# Fitting a minibinder to an alphaproteobacterial hydrolase

An arginine reaches out from a helix of this putative hydrolase from Alphaproteobacteria, its positive charge right beside the ring of a phenylalanine. It belongs to a site that mixes charged side chains, oily surfaces and exposed loop backbone, and an 88-residue helical minibinder had to accommodate them all.

Target sequence: MTHTPSTPPEDSLLGPVALKPGLDWSALDHVDTWIFDLDNTLYAAGSRLFDQVHRRMTAFIMESFSLDREAALTLQRDYFRAHGSTLRGLMLRHGLDPHDYLNYVHDIDVSVLPPAPELGAAIDRLPGRKLVFTAGSTAHADRILTRMGIVDRFEAIFDIVAADFVPKPAPEVYDLFCSRYGVDAATAVLFEDSARNLAPAAALGMRTVWINTGEPFSLLGSKGDHIDWVSPDLSLWLEAYLAHLDTAEQDGSAR

Starting binder: GLEELIEEMRKVAKELVAFASDDVVLSFMDYIDYLEDNGDDKQSKSEFLDALILIVGQILAIAAADPNAKSLYKKALKVYNKLKKAAQ

The two are predicted to dock like this:
């Protein structure tokens, strides 16, 4: 049996929260801004919610261009490779109204998500501002976060429309996000399931948390040194951080 | 070498369309492209090989569960073994 370099030797493949060597939780003492990706980050990948979006993306292309499934998948891959996203490719190559695409692909059943009151409570305990940074639409994010019961926890949702349809990880969209909300990157944290989307945040000086879902598409960029924390899910990371804060408070002094 | 492995993976991807979800097919296609486009960079190559090993492992599970996918399973296993060797 050949051992792969990235595979742990036992069933703890997605072990507990892990820190980059040389960091500890005190690296977050100055943070005043918490920035969350939506899809597969605020809601769990295991919910299979994003599978519905994938099916609708393919269906949209099949119907719009009279393509069979294989051809529609090939178009999606080609446009992603050439333009950074399928949507950007559709806009640039075909003059598509992006709102038609977004309305179609986000027409999904969010009732599969359970309410998340414990996550909401954990987010409330974070000091400072909480913002959503999504490649989806605001309407999509609002539906999901309302279903989860946590929409009121967030100051704002920065969506793909606000990004002028420029997808993460293009560095300019992170600059726009920060300028739009007056965010100091040096006091901000970004949570993302896509490892490559953390690299521009780290380059601006943000702290970075990779929500490693175990999904292959999330692994692009995962071997870089731009990741400060790894966690199998957001709730586990928040639980660990809040436990650190509780311990610091019980010791009775600022560290 | 690498060019032959990429061609074999693309043949697996074509057969995979009939058996797998859109996200599995697209992820496999994307990582094949990444490896082809960035195979000269040692760190990028290692990253893409590790992801491809994971994806082809998923393909093996999909194919093992479907009696109509024996051809896919055989091809995917050959690719899986070549990927593991390349990642050493």
């Amino acid at each position: 049996m050949t051992h792969t370099p990235s595979t742990p030797p036992e069933d703890s493949l997605l072990g507990p929260v892990a820190l980059k060597p040389g960091l500890d939780w005190s690296a977050l003492d100055h943070v005043d801004t918490w920035i969350f990706d939506l899809d597969n980050t605020l809601y769990a990948a295991g919910s299979r919610l994003f599978d519905q979006v994938h099916r609708r993306m393919t269906a949209f292309i099949m119907e719009s261009f009279s393509l069979d499934r294989e051809a529609a998948l090939t178009l999606q891959r080609d446009y992603f490779r050439a333009h950074g996203s399928t949507l950007r490719g559709l806009m640039l190559r075909h003059g598509l109204d992006p709102h038609d695409y977004l309305n179609y692909v986000h027409d999904i059943d969010v009732s599969v998500l359970p309410p998340a009151p414990e996550l909401g409570a954990a987010i409330d305990r974070l000091p400072g501002r909480k913002l959503v940074f999504t490649a989806g639409s605001t309407a999509h994010a609002d539906r999901i976060l309302t279903r989860m019961g946590i929409v009121d926890r967030f100051e704002a949702i920065f969506d793909i429309v606000a990004a002028d349809f420029v997808p993460k990880p293009a560095p300019e969209v992170y600059d726009l996000f920060c300028s739009r909300y007056g965010v100091d990157a040096a006091t901000a944290v970004l949570f993302e399931d896509s490892a490559r989307n953390l690299a521009p945040a780290a380059a601006l000086g943000m702290r970075t948390v990779w929500i490693n879902t175990g999904e292959p598409f999330s692994l692009l960029g995962s071997k870089g040194d731009h990741i400060d924390w790894v966690s199998p899910d957001l709730s586990l990371w928040l639980e660990a951080y809040l436990a650190h804060l509780d311990t610091a408070e019980q010791d009775g002094s600022a560290r | 070498g690498l060019e032959e492995l990429i061609e074999e993976m693309r043949k697996v991807a074509k057969e995979l369309v009939a058996f797998a979800s859109d996200d599995v097919v697209l992820s496999f296609m994307d990582y094949i492209d990444y490896l082809e486009d960035n195979g000269d960079d040692k760190q990028s190559k290692s990253e893409f090989l590790d992801a491809l090993i994971l994806i082809v492992g998923q393909i093996l599970a999909i194919a093992a569960a479907d009696p109509n996918a024996k051809s896919l399973y055989k091809k995917a296993l050959k690719v899986y073994n070549k990927l593991k060797k390349a990642a050493q």

All structures and binding outcomes here were computed, not measured. Each design made one swap in the current lead, the best binder up to that point.

## Design 1: Q43L

In the model, Q43L appeared to leave the binder far worse at binding the target. Gln43, on the binder's third helix, had hydrogen-bonded to the backbone of target Lys223. Leucine's side chain cannot make that bond, which may have mattered, but the variant could not be placed reliably enough to read its contacts.

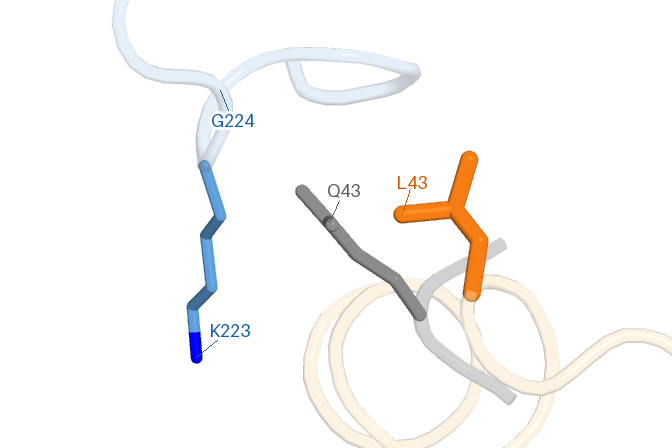
Q43L, with the old side chain in gray, the new one in orange, and target Lys223 and Gly224 in blue. Here and below, any dashes link polar atoms that lie close in one sampled model; the text counts only contacts that most of the models share.

## Design 2: D33E

For predicted binding, D33E was detrimental. Asp33, on the binder's second helix, had formed salt bridges with target Arg77 and Arg81. Glutamate kept them, but binder Asp30 lost touch with target Phe80. The longer side chain may have nudged its neighbors out of position.

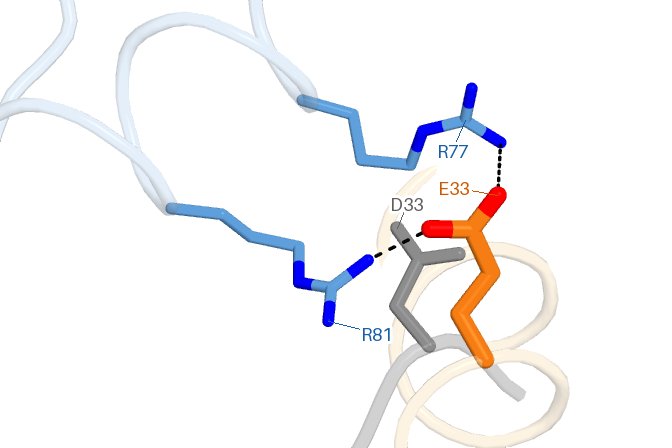
D33E beside target Arg77 and Arg81.

## Design 3: D33K

Judged against the current lead, still the starting binder, the D33K variant's modelled hold was far looser. No dependable bound arrangement emerged. Lysine put a positive charge where aspartate had paired with target Arg77 and Arg81, so repulsion was a likely cause.

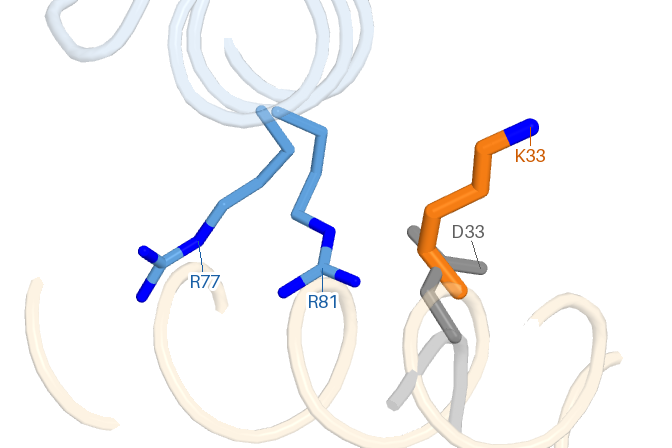
D33K with target Arg77 and Arg81.

## Design 4: D30N

The D30N variant's affinity was estimated to be higher, and it became the current lead. Old and new side chains both rested against target Phe80 from the second helix, so the contacts alone did not explain the gain. Plausibly, a neutral amide cost less to shield from water beside an aromatic ring than a charged carboxylate did.

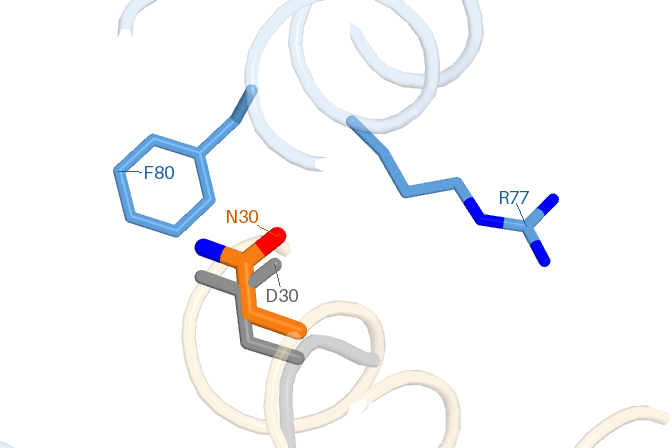
D30N near target Arg77 and Phe80.

## Design 5: D23S

With D23S applied, binding was expected to persist about unchanged, and the swap was set aside. Asp23, early in the binder's second helix, had touched target His54 while sitting near the like charge of target Glu215. Serine kept the contact and removed the charge, suggesting that any repulsion had cost little.

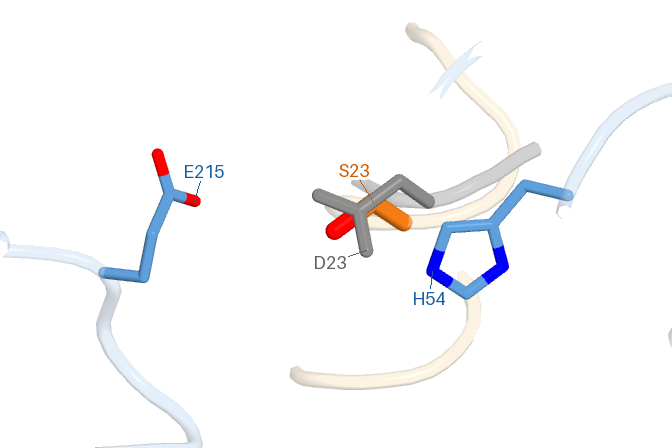
D23S with target His54 and Glu215.

## Design 6: Y31I

Under Y31I, the interface was predicted to become stronger, and the swap joined D30N in the current lead. Tyr31, on the binder's second helix, had lain against target Pro216, Phe217 and Leu220 and hydrogen-bonded to their backbone. Isoleucine gave up those bonds and the Leu220 contact but stayed against Pro216 and Phe217, while binder Leu54 now reached target Leu219. A compact, oily side chain may have let this hydrophobic patch sit more snugly.

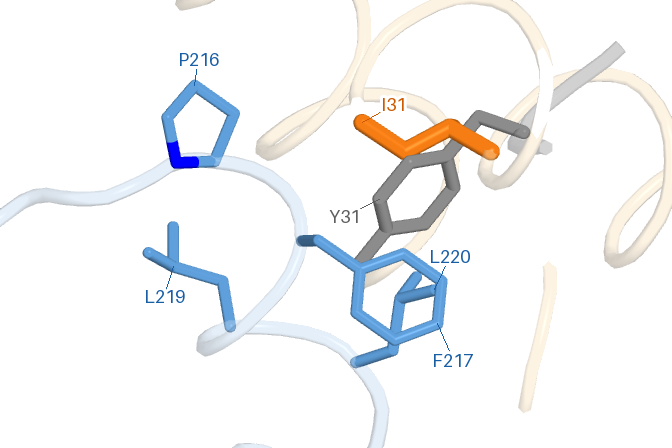
Y31I among target Pro216, Phe217, Leu219 and Leu220.

## Design 7: V17I

In the model, V17I left the binder no better or worse at binding, so valine stayed. Either residue at this first-helix position touched target Glu70 and made a backbone hydrogen bond to target Arg69. Isoleucine's extra carbon apparently found nothing useful to do.

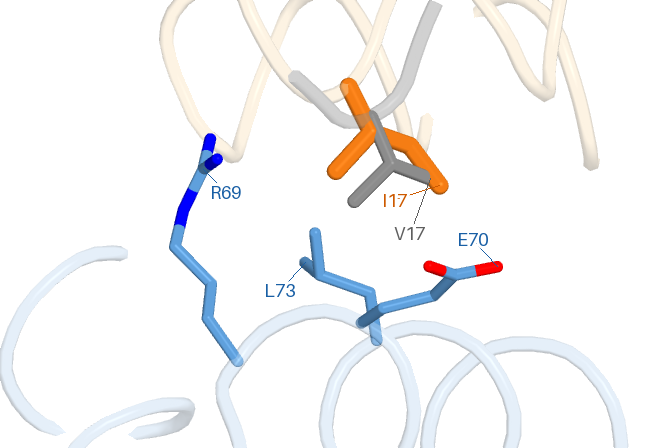
V17I near target Arg69, Glu70 and Leu73.

## Design 8: D23L

For computed binding, D23L was neutral and was not kept. Binder Asp23 had touched target His54 close to the target's acidic Asp51 and Glu215. Leucine shed the charge and nestled against Asp51 and His54. With acidic, small polar and oily residues faring alike, this position seemed tolerant.

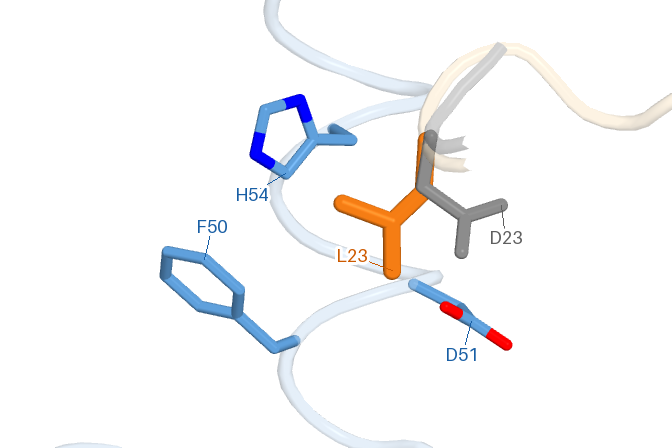
D23L beside target Phe50, Asp51 and His54.

## Design 9: F48A

Compared with the current lead, the F48A variant's predicted hold was firmer, and the swap was carried forward. Phe48, on the binder's third helix, had pressed against target Leu220, which alanine only grazed. However, binder Ile31 gained contact with Leu220, and binder Ala51 met target Pro216. Removing the bulky ring probably gave these neighbors room to close in.

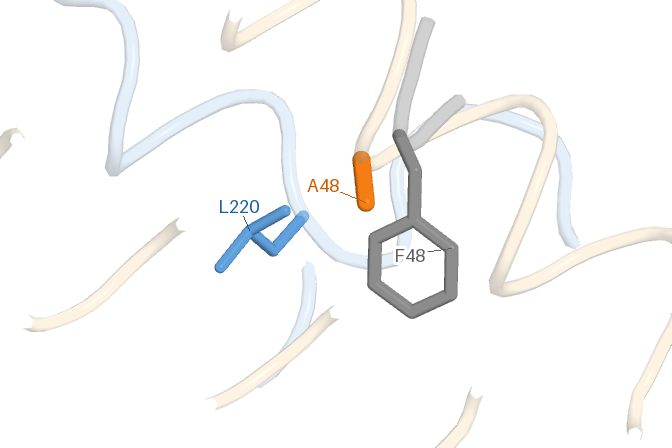
F48A facing target Leu220.

## Design 10: E47Q

The E47Q variant's estimated affinity was close to that of the current lead, which stayed in place. Glu47, on the binder's third helix, had lain along target Leu220, Gly221 and Lys223, hydrogen-bonding to the backbone of Gly221 and Lys223. Glutamine lost the Leu220 contact and the Lys223 bond, but binder Gln43 picked up a bond to that lysine's backbone, perhaps compensating.

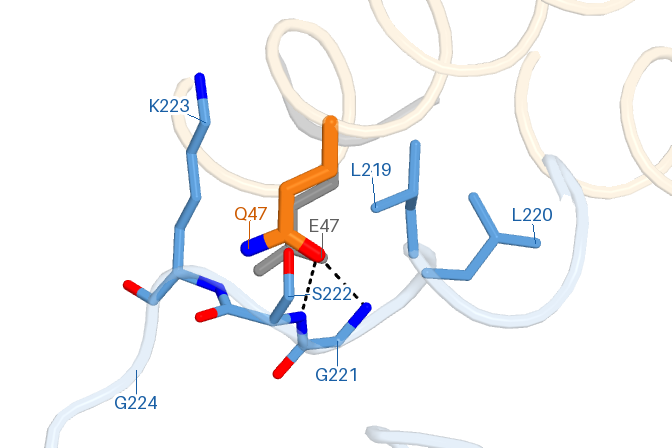
E47Q along the target stretch from Leu219 to Gly224.

## Design 11: N30F

With N30F applied, binding was expected to remain much the same, so asparagine stayed. Binder Asn30 by now touched target Phe80 and Phe217. Phenylalanine kept these contacts and also reached target Arg77, to no evident benefit. That fit the idea that losing the charge mattered more here than adding surface.

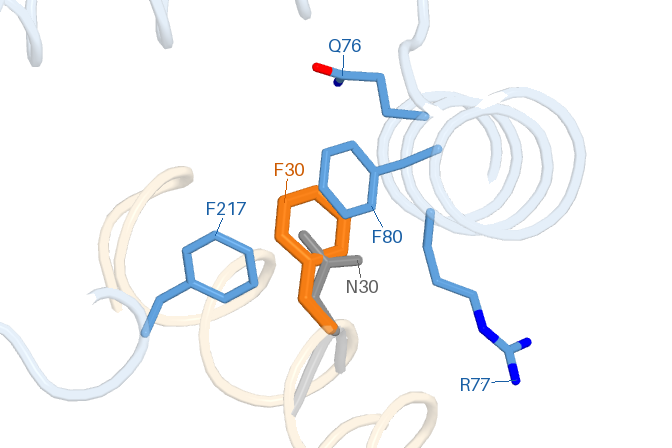
N30F among target Gln76, Arg77, Phe80 and Phe217.

## Design 12: D33E

Under D33E, now made in the D30N+Y31I+F48A lead, the modelled interface became weaker. Glutamate still touched target Arg77 and Arg81 but lost aspartate's salt bridge to Arg81. Binder Asn30 also parted from target Phe80, and binder Ile31 from target Pro216. New contacts from other binder residues to target His54 and Pro216 did not make up the difference. Once more, the charge suited the site but the length apparently did not.

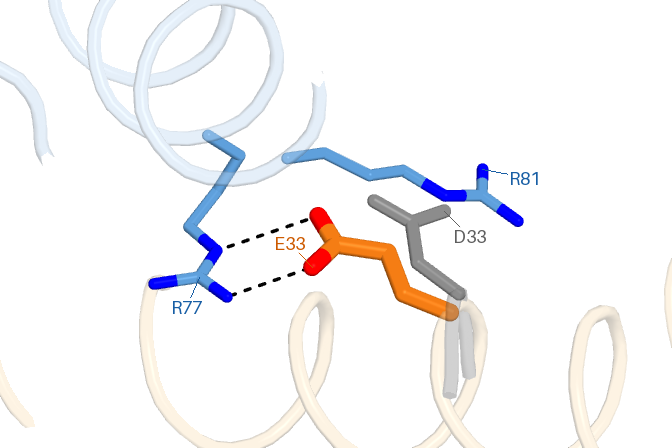
D33E next to target Arg77 and Arg81.

## Design 13: E47D

In the model, E47D appeared to leave binding about where it was, and glutamate stayed. The shorter acid still lay along target Leu220, Gly221 and Lys223, keeping the hydrogen bond to the Gly221 backbone while losing the one to Lys223. That lost bond seemed dispensable at this position.

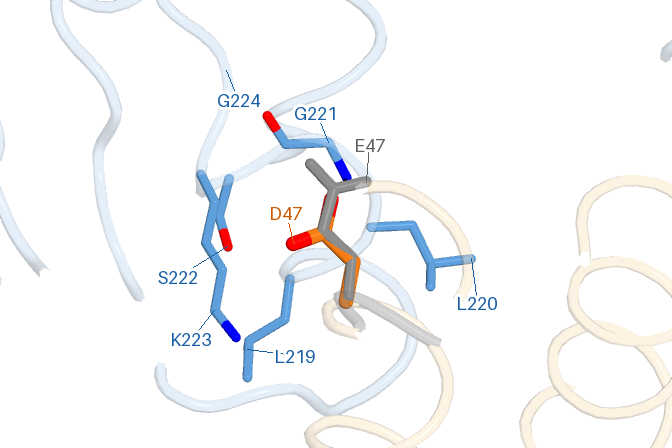
E47D with target Leu220, Gly221, Lys223 and their neighbors.

## Design 14: K14E

For predicted binding, K14E was neutral and was not adopted. Lys14, on the binder's first helix, had formed a salt bridge with target Glu70, which the new glutamate scarcely reached. Salt bridges open to water often contribute little, which might explain why this charge reversal was tolerated.

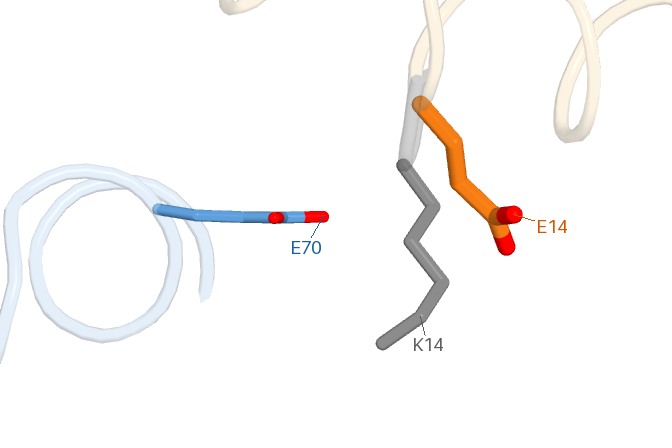
K14E opposite target Glu70.

## Design 15: Y34L

Judged against the current lead, the Y34L variant's computed hold was neither firmer nor looser, so tyrosine stayed. Tyr34, on the binder's second helix, had leaned on target Leu220. Leucine kept that contact and added target Phe217, but binder Ile31 slipped off Leu220, possibly an even trade.

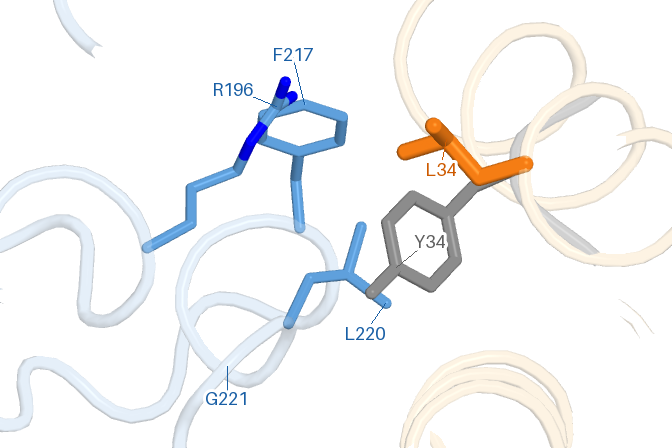
Y34L near target Arg196, Phe217, Leu220 and Gly221.

## The resulting binder

The best design of the series was D30N+Y31I+F48A. It was predicted to bind far better than the starting binder, and its interface was modelled with confidence.

Final binder: GLEELIEEMRKVAKELVAFASDDVVLSFMNIIDYLEDNGDDKQSKSEALDALILIVGQILAIAAADPNAKSLYKKALKVYNKLKKAAQ

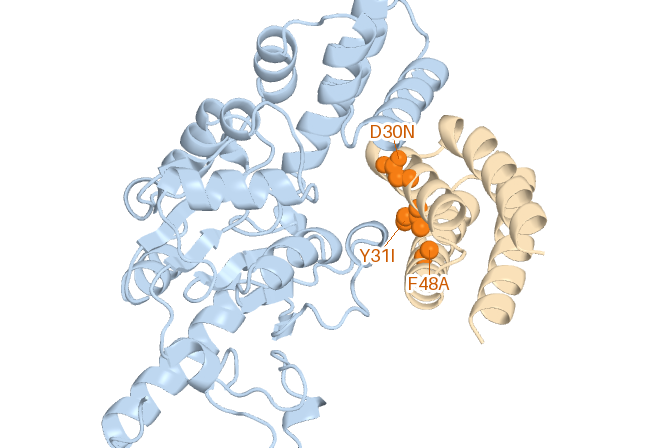
The whole complex, with the target in pale blue, the binder in pale orange and the D30N+Y31I+F48A side chains as orange spheres.

## What this target wants

The predictions favored a short acid at binder position 33, facing target Arg77 and Arg81, with binder Glu36 and Asp37 also pairing with Arg81. Beside target Phe80, they preferred an uncharged residue at binder position 30, where asparagine and phenylalanine served about equally.

Against the target's hydrophobic Pro216, Phe217, Leu219 and Leu220, they favored isoleucine at binder position 31 and alanine at 48 over the original aromatic rings. Near target Lys223, glutamine was strongly preferred to leucine at binder position 43, while 47 accepted glutamate, glutamine or aspartate, each bonding to the backbone of target Gly221. Binder positions 14, 17 and 23 tolerated every swap tried.

By these predictions, a binder should avoid a longer acid or a positive charge at 33, leucine at 43, aspartate at 30, and bulky rings at 31 and 48.